The target is an ACT domain-containing protein from an unclassified Phenylobacterium.

Target sequence: MADGVLPPAGPARRTFLIEAHPRGDAVLRVLGPFAVQGADIVTIESEQTPARTSIRIEAAGLDAGVAQQLARRLRALPVVIGVGLGWRALA

Starting nanobody, numbered sequentially along the chain: QVQLVESGGGLVQAGGSLRLSCAASGFSVSEALPAWYRQAPGKEREWVAAIQPDDGSTKYADSVKGRFTISRDNAKNTVYLQMNSLKPEDTAVYYCYVLTFGYYWGQGTQVTVSA

A model of the two together, with the target as the first chain:
């Protein structure tokens, strides 16, 4: 059963790479926009040091346009240094 | 394996310029979030600049805005920091940092700005 057709047939996972200033509540502030969007969070990883807070979130059920809009909202947060966005087609 | 190698540091007089390079291997910088950090003697490491992987937009710490420029060359898999109008306060070890499937640092390159 080859599945090489156009958009993925099921929900795509999208990875958000988020670099933030080192605040104790940075992860909580970052999760807010995901909750408002109703995103289906699959995994969260974070590392906080005195210099930075780095967060990787995988979410499912977001189409490309919604994911890009969410990334833009994340970038607008004062605590956020930057956001990278990726996705994978399900094979 | 992931490697980040900084180069381009050195001694420069105040008002001068330097360009730092961060050559990456083991991943594509186009799929990652690169940044520069620096650490002056006796101080905590601090963020300097970042570049967004998708649209190339940039952010800077207030202390370097207008003087420093982060950029990348995806074909060379390299991130740059152009530092102009350098001040003695910019003296630090500069570290390349990349957020991708993990958190990765280069070994650092020394920048010394003399009066």
């Amino acid at each position: 059963m080859a599945d090489g057709v156009l958009p993925p047939a099921g929900p795509a996972r999208r990875t958000f790479l988020i670099e933030a200033h080192p605040r104790g509540d940075a992860v909580l502030r970052v999760l807010g926009p995901f909750a408002v969007q109703g995103a289906d969070i699959v995994t969260i990883e974070s590392e906080q040091t005195p210099a930075r807070t780095s967060i990787r979130i995988e979410a499912a059920g977001l189409d490309a346009g919604v994911a890009q809009q969410l990334a833009r909202r994340l970038r607008a947060l004062p605590v956020v240094i930057g956001v990278g966005l990726g996705w994978r087609a399900l094979a | 394996q992931v490697q980040l190698v900084e180069s381009g540091g050195g001694l420069v007089q105040a008002g001068g310029s330097l360009r730092l390079s961060c050559a990456a291997s083991g991943f594509s910088v186009s799929e990652a979030l690169p940044a520069w950090y620096r650490q002056a003697p006796g101080k905590e490491r601090e963020w300097v600049a970042a570049i967004q992987p998708d649209d190339g937009s940039t952010k800077y710490a207030d202390s370097v805005k207008g003087r420093f420029t982060i950029s990348r060359d995806n074909a060379k898999n390299t991130v740059y920091l152009q530092m102009n109008s350098l001040k003695p306060e910019d003296t630090a070890v500069y570290y390349c940092y990349v957020l991708t499937f993990g958190y990765y640092w280069g070994q650092g390159t020394q920048v010394t700005v003399s009066a």

All structures here were modelled, and every effect on binding is a prediction drawn from them, not a measurement.

## Mutant 1: L33I

Benchmarked against the starting design, L33I ranked about equally for predicted binding. The CDR1 leucine lay against target E19, G82 and V83. Isoleucine kept G82 and V83 and traded E19 for L17 and G84, while binder P53 also reached target V83. Either aliphatic shape seemed to suit this stretch of strand, and leucine stayed.

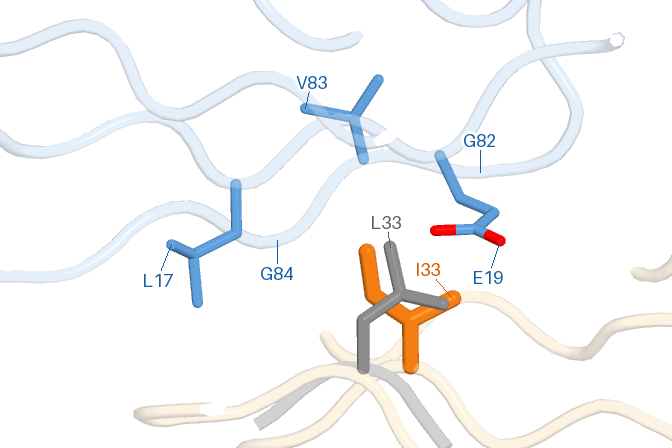
L33I beside target L17, E19 and G82 to G84, with the old side chain gray, the new one orange and the target blue. The close-ups each come from a single predicted structure, whose polar contacts are dashed; the text goes by what most predictions agree on, which may be fewer bonds.

## Mutant 2: K59Y

Introduced into the binder, K59Y severely compromised predicted affinity. The CDR2 lysine had hydrogen-bonded to the backbone of target R75 and V80 and rested against I81. The mutant could not be placed reliably on the target, probably because a rigid tyrosine cannot replace a flexible amine serving several carbonyls at once. Lysine was retained.

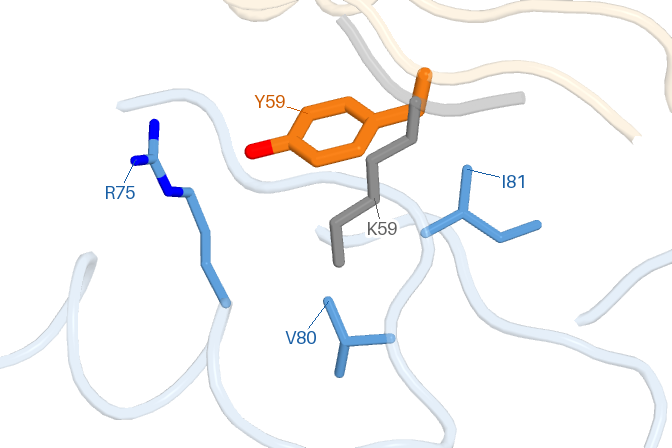
K59Y with target R75, V80 and I81.

## Mutant 3: L33D/Y97F/T100V

With L33D/Y97F/T100V in place, the binder was predicted to underperform the starting design. Its binding mode was uncertain. Aspartate put a negative charge where leucine had touched target E19, and phenylalanine removed the hydroxyl with which CDR3 Y97 bonded to target E19 and S54. Binder T100 had only grazed target L17 and R56. Any of the three could have contributed, and none was kept.

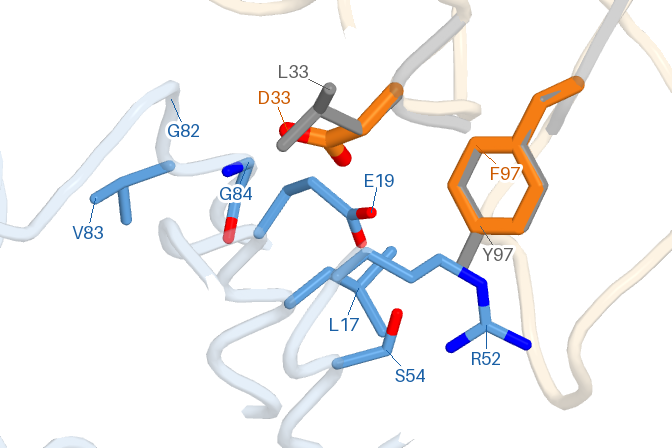
L33D and Y97F laid onto the earlier pose, near target E19, R52, S54, G82 and V83.

## Mutant 4: L99D/Y103D

For L99D/Y103D, computed binding showed a loss relative to the starting design. In CDR3, L99 had covered target L17, I18 and S54, and Y103 had lain across target E47, R52 and S54. No dependable complex emerged. Two short carboxylates presumably gave up that coverage and sat poorly near the target's glutamates, so both were dropped.

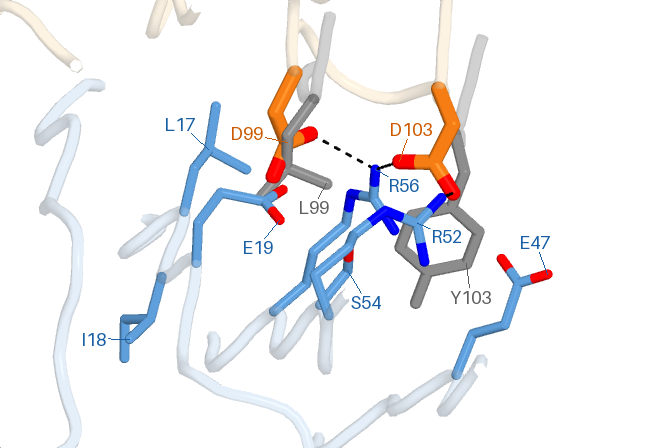
L99D and Y103D with target L17, I18, E47, R52 and S54.

## Mutant 5: L33F/D54Y

With L33F/D54Y introduced, predicted affinity fell steeply. The model did not settle on a pose. Tyrosine could not maintain the salt bridge from CDR2 D54 to target R75, and phenylalanine may have been too bulky against target G82 and V83. The two effects could not be separated, and the starting design stood.

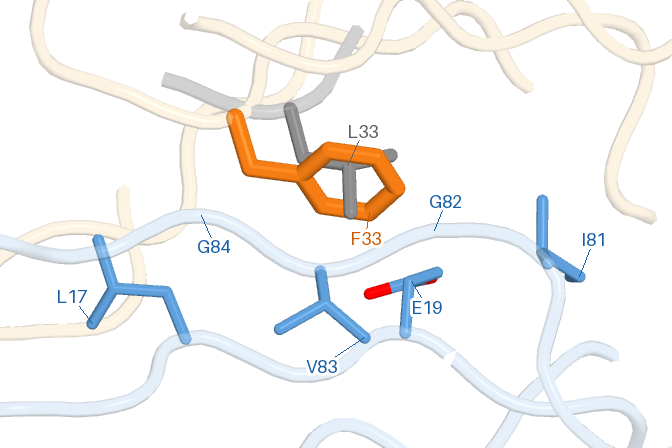
L33F with target E19, G82 and V83.

## Mutant 6: Q52N

Against the starting design, Q52N ranked far higher for predicted binding. The CDR2 glutamine had hydrogen-bonded to target R75 and the V83 backbone, and touched G82. Asparagine kept only the backbone bond. Elsewhere, binder L33 gained target L17 and I18 and binder D54 gained target G84, although Y97 lost its bond to target E19.

My reading is that an amide one methylene shorter let the neighbouring residues settle closer to the target's strands. This became the best design so far.

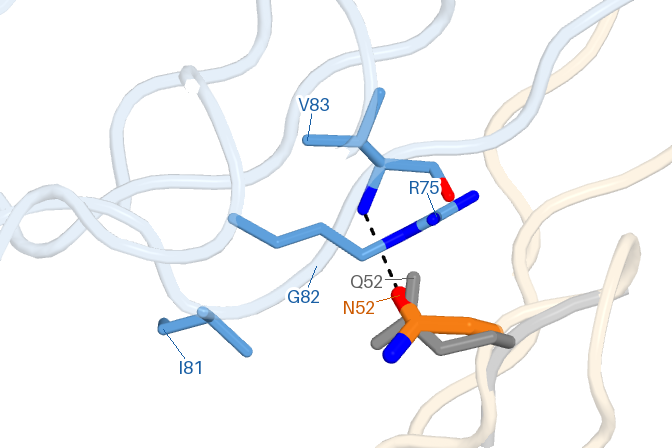
Q52N with target R75, G82 and V83.

## Mutant 7: D54L/Y103V

Added to the Q52N design, D54L/Y103V badly compromised modelled affinity. Binder D54 had paired with target R75 and bonded to the L85 backbone, while binder Y103 bonded to the backbone of target E47 and touched S54. Neither aliphatic replacement could make such bonds with its side chain, which may explain why no credible pose was found. Both were discarded.

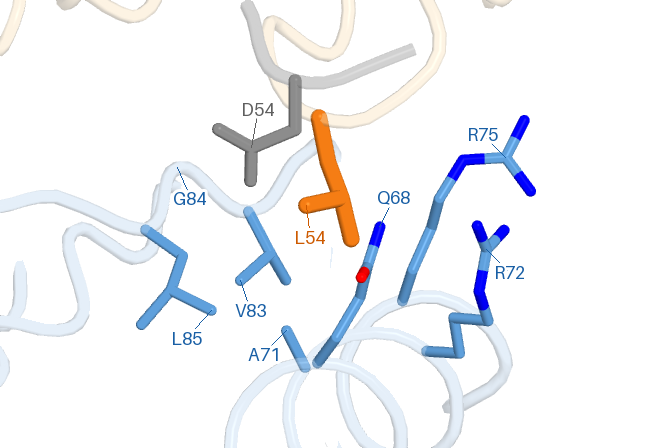
D54L with target R75, G84 and L85.

## Mutant 8: L99M/G102F

With L99M/G102F in place, the binder was predicted to fall far short of the best design so far. Methionine kept leucine's contacts with target L17, I18, S54 and R56 and added E19 and I55. Phenylalanine, like the CDR3 glycine before it, merely brushed target R56.

Other contacts appeared too, but those that Q52N had brought to binder L33 and D54 vanished. Extra bulk in CDR3 may have disturbed that fit, and the pair was not kept.

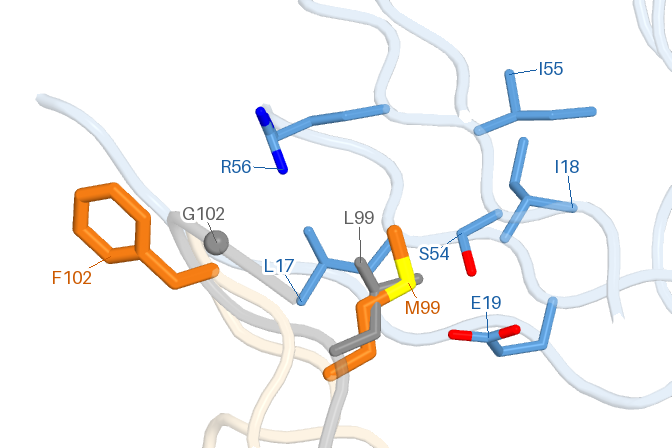
L99M and G102F with target L17, I18, E19, S54, I55 and R56.

## Mutant 9: T100V

For T100V, the computed result was a large loss in binding relative to the best design so far. Threonine and valine alike only skimmed target L17 and R56. Binder Y103 lost its bond to the target E47 backbone, while Y97 regained its bond to target E19. These small shifts do not explain so large a drop, though the threonine hydroxyl might help shape CDR3. Threonine stayed.

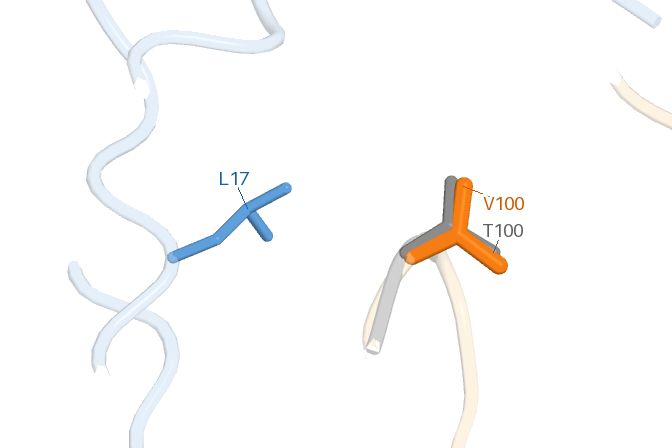
T100V beside target L17.

## Mutant 10: A32P/A50N/N52F

With A32P/A50N/N52F introduced, predicted affinity fell sharply. The two alanines, in CDR1 and CDR2, had been marginal neighbours of target L17 and I81 respectively, and binder N52 had bonded to the target V83 backbone. The mutant's placement was unresolved. Swapping a small amide for a ring is a plausible cause, but so is strain from the proline or crowding at position 50. None was carried forward.

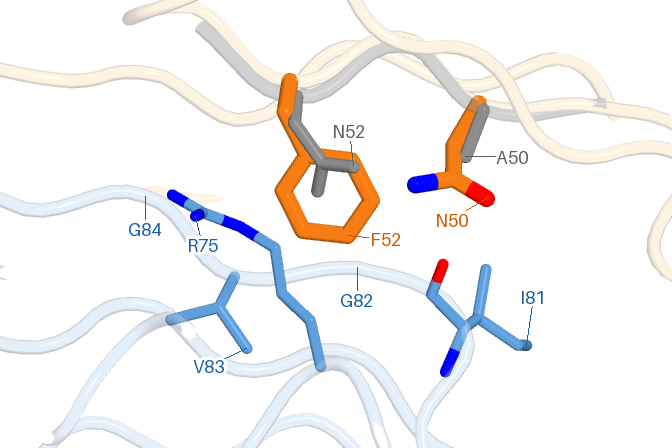
N52F and A50N laid onto the earlier pose, near target R75, I81, G82 and V83.

## Mutant 11: Y103K

Benchmarked against the best design so far, Y103K ranked far lower for predicted binding. Lysine formed a salt bridge with target E47, but gave up tyrosine's backbone bond there and its contact with target S54. Binder L33 and D54 again lost the contacts gained with Q52N, although the bond from Y97 to target E19 returned. An exposed ion pair was apparently a poor exchange for a broad ring, and tyrosine remained.

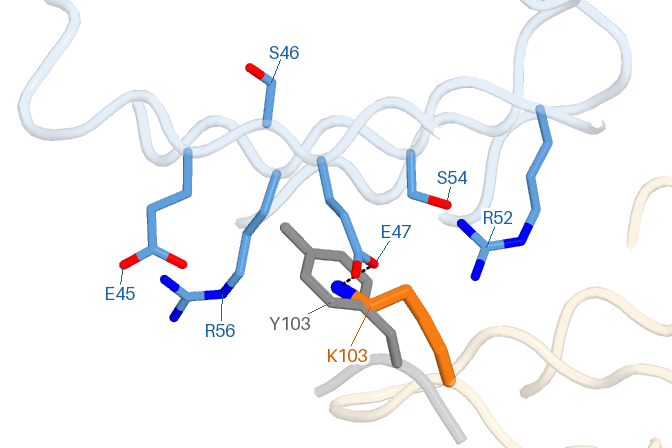
Y103K with target E47, R52 and S54.

## Mutant 12: L33I/D55E/L99R

Introduced together, L33I/D55E/L99R improved predicted affinity over the best design so far. Leucine 99 of the binder had simply lain against the target. Arginine still touched target L17, and added a salt bridge to E19 and hydrogen bonds to the backbone of I18 and I55. Binder I33 shifted away from target L17, I18 and E19 to cover G82 through G84. In CDR2, E55 lost the salt bridge that D55 had made with target R75.

Binder K59 gained a bond to the target L77 backbone, while framework Y37 lost its bond to target E19. The arginine's polar network is the most appealing explanation, but it was not tested alone. All three edits were carried forward.

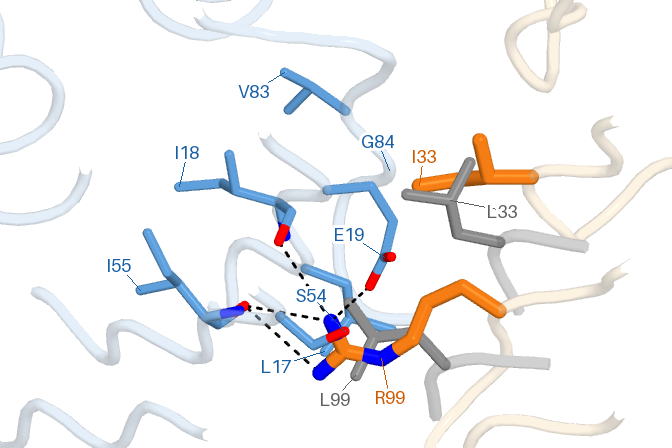
L99R and L33I with target L17, I18, E19, I55, V83 and G84.

## Mutant 13: F101L

With F101L in place, the binder was predicted to roughly match the best design so far. The CDR3 phenylalanine had only fringe contact with target L17 and R56. Leucine was similarly peripheral, also brushing T15, and binder I33 picked up target L17. The ring seemed dispensable, but with no clear gain the edit was not adopted.

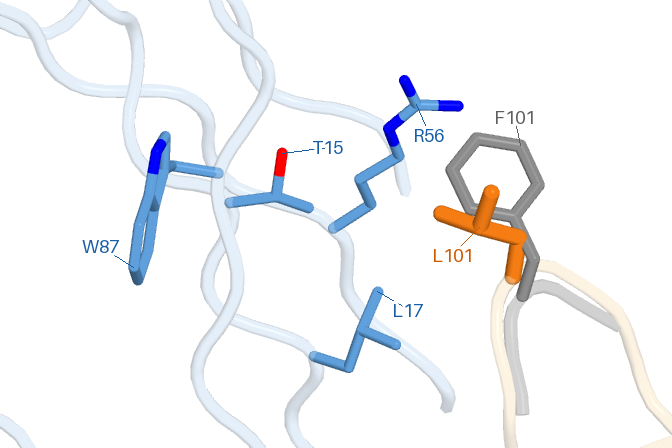
F101L with target T15, L17 and R56.

## Mutant 14: Y97V/T100R

For Y97V/T100R, modelled binding showed a heavy loss relative to the best design so far. Binder Y97 had been hydrogen-bonding to target E19 and S54 and leaning on R52, a role that valine has neither the reach nor the hydroxyl to fill. Position 100, though hardly touching target L17, had already proved sensitive and may share the blame. The pose was uncertain, and neither edit was kept.

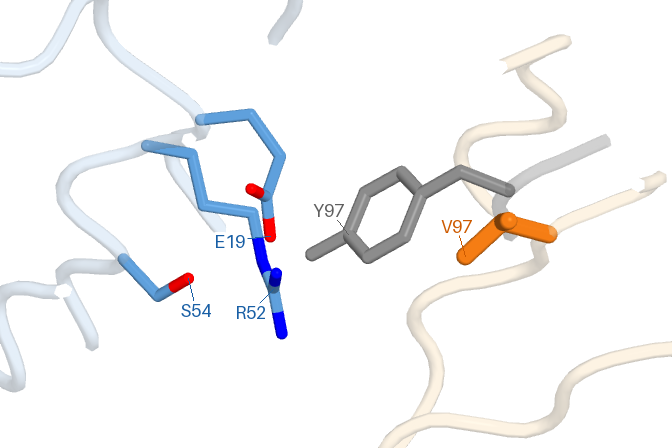
Y97V with target E19, R52 and S54.

## Mutant 15: F101L/G102E

With F101L/G102E introduced, predicted affinity held about steady. Leucine behaved as it had alone, at the margin of target T15, L17 and R56, with binder I33 again reaching L17. Neither glycine nor glutamate at binder position 102 made a lasting target contact, which probably explains why the charge was tolerated. The best design so far was unchanged.

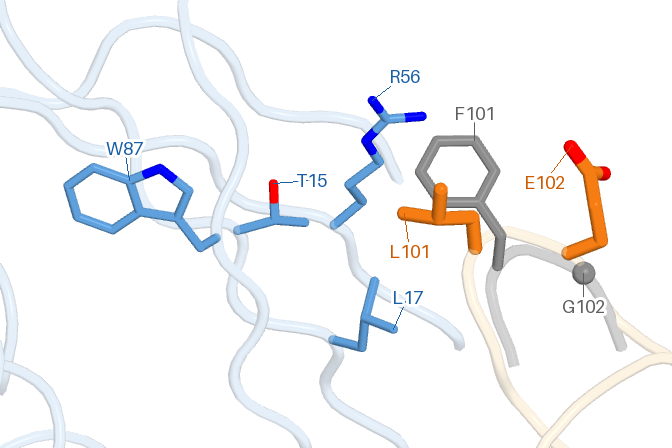
F101L and G102E with target T15, L17 and R56.

## Mutant 16: I33Q/Y97R/Y103R

Against the best design so far, I33Q/Y97R/Y103R ranked far lower for predicted binding. No reliable docking emerged. The edits removed the aliphatic cover of target G82 to G84 and both tyrosines flanking target R52, which had bonded to E19, S54 and E47. Two more arginines near target R52 and binder R99 may also have crowded like charges together. All three were rejected.

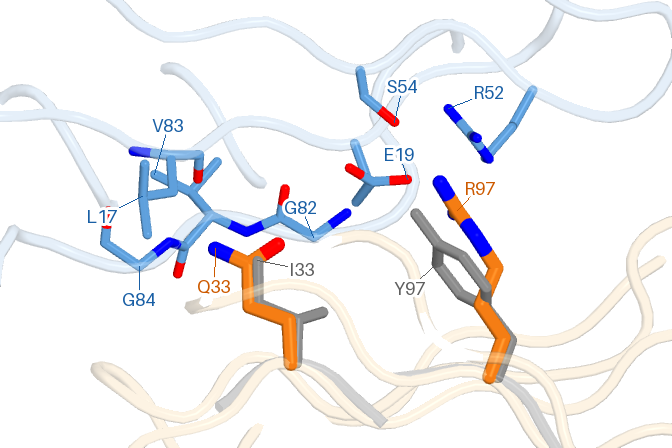
I33Q and Y97R laid onto the earlier pose, near target E19, R52, S54 and G82 to G84.

## Mutant 17: I33R/P53V

Introduced into the binder, I33R/P53V greatly weakened computed affinity. CDR1 I33 and CDR2 P53 had together covered target V83 and G84, and the mutant had no well-defined pose. A long charged side chain probably fitted poorly on that flat patch, and losing proline may have loosened CDR2. Both original residues stayed.

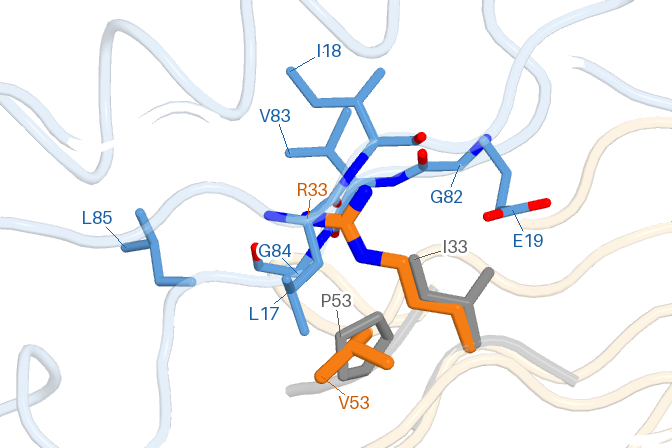
I33R and P53V laid onto the earlier pose, near target G82, V83 and G84.

## Mutant 18: E55T/Y97L

With E55T/Y97L in place, the binder was predicted to underperform the best design so far by a wide margin. Its position on the target was again unclear. Binder E55 had been only loosely near target R72 and R75, so I suspect the loss of Y97 and its bonds to target E19 and S54, though the pair cannot establish that. Neither edit was retained.

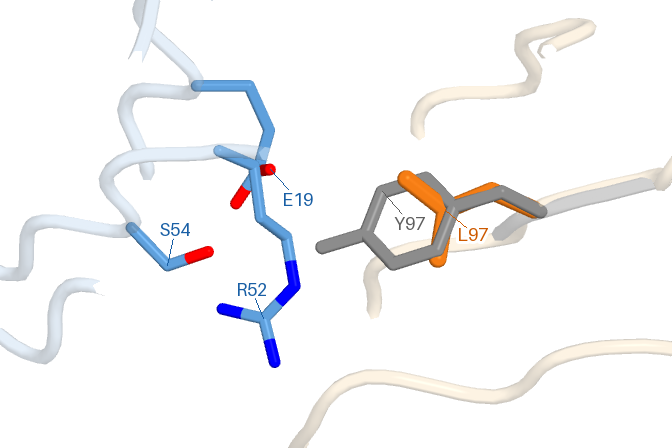
Y97L laid onto the earlier pose, near target E19, R52 and S54.

## Mutant 19: P34S/F101L

For P34S/F101L, predicted binding showed a gain over the best design so far. Neither proline nor serine at CDR1 position 34 touched the target consistently. Binder L101 now sat firmly against target L17, which phenylalanine had only grazed, while binder I33 gained target E19 and binder A50 gained target I81.

Since F101L alone had been neutral on the same background, the gain seems to have needed P34S, by itself or with the leucine. Serine may have relaxed the neighbouring backbone, though the contacts do not show this. Both edits were kept.

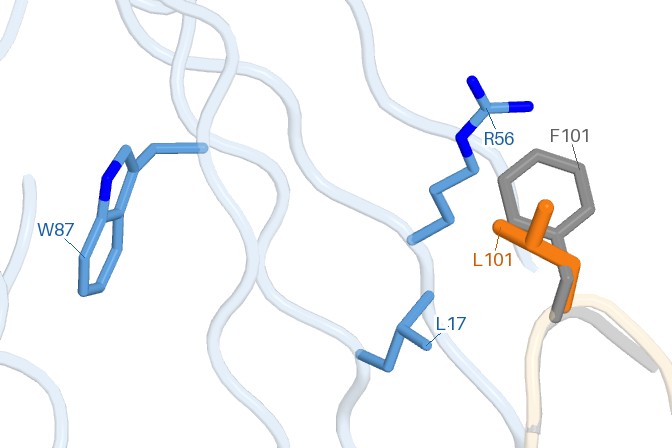
F101L with target L17, R56 and W87.

## What the target wants from a binder

The best design overall carried L33I/P34S/Q52N/D55E/L99R/F101L. It had a confidently modelled interface and ranked far above the start for predicted binding.

Final sequence: QVQLVESGGGLVQAGGSLRLSCAASGFSVSEAISAWYRQAPGKEREWVAAINPDEGSTKYADSVKGRFTISRDNAKNTVYLQMNSLKPEDTAVYYCYVRTLGYYWGQGTQVTVSA

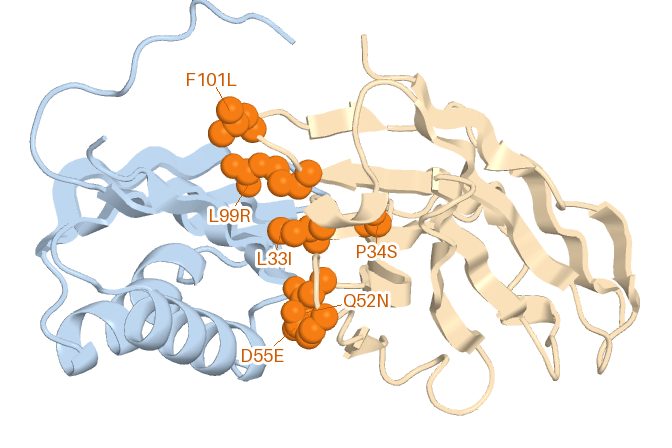
The whole final complex, with the target pale blue, the binder pale orange and the side chains that differ from the start as orange spheres.

The predictions favored a close fit along target G82 to G84, with leucine or isoleucine at binder position 33, proline at 53 and a short amide at 52 bonding to the V83 backbone. Q52N was the only single edit to bring a gain. Nearby, they favored keeping K59 for the backbone of target R75, L77 and V80, and an acidic partner for R75, which was E55 in the final model, where N52 also bonded to it. Framework W47 and Y37 rested against target H21 and I81, and A51, respectively, but were never varied.

Around target E19, the favored arrangement was tyrosine at binder position 97, arginine at 99 bonding to both the carboxylate and nearby backbone, and tyrosine at 103 across target R52 and S54. Serine at 34 with leucine at 101 completed the fit, although the support for these, for R99 and for Y97 came from combined edits.

The predictions argued against replacing K59, T100 or Y103, each of which was costly in a single edit, and every combination that removed Y97 or put an aromatic, polar or charged residue at 33 also lost. Added contacts or a new salt bridge did not ensure better predicted binding, and a residue that hardly touched the target was not necessarily free to change.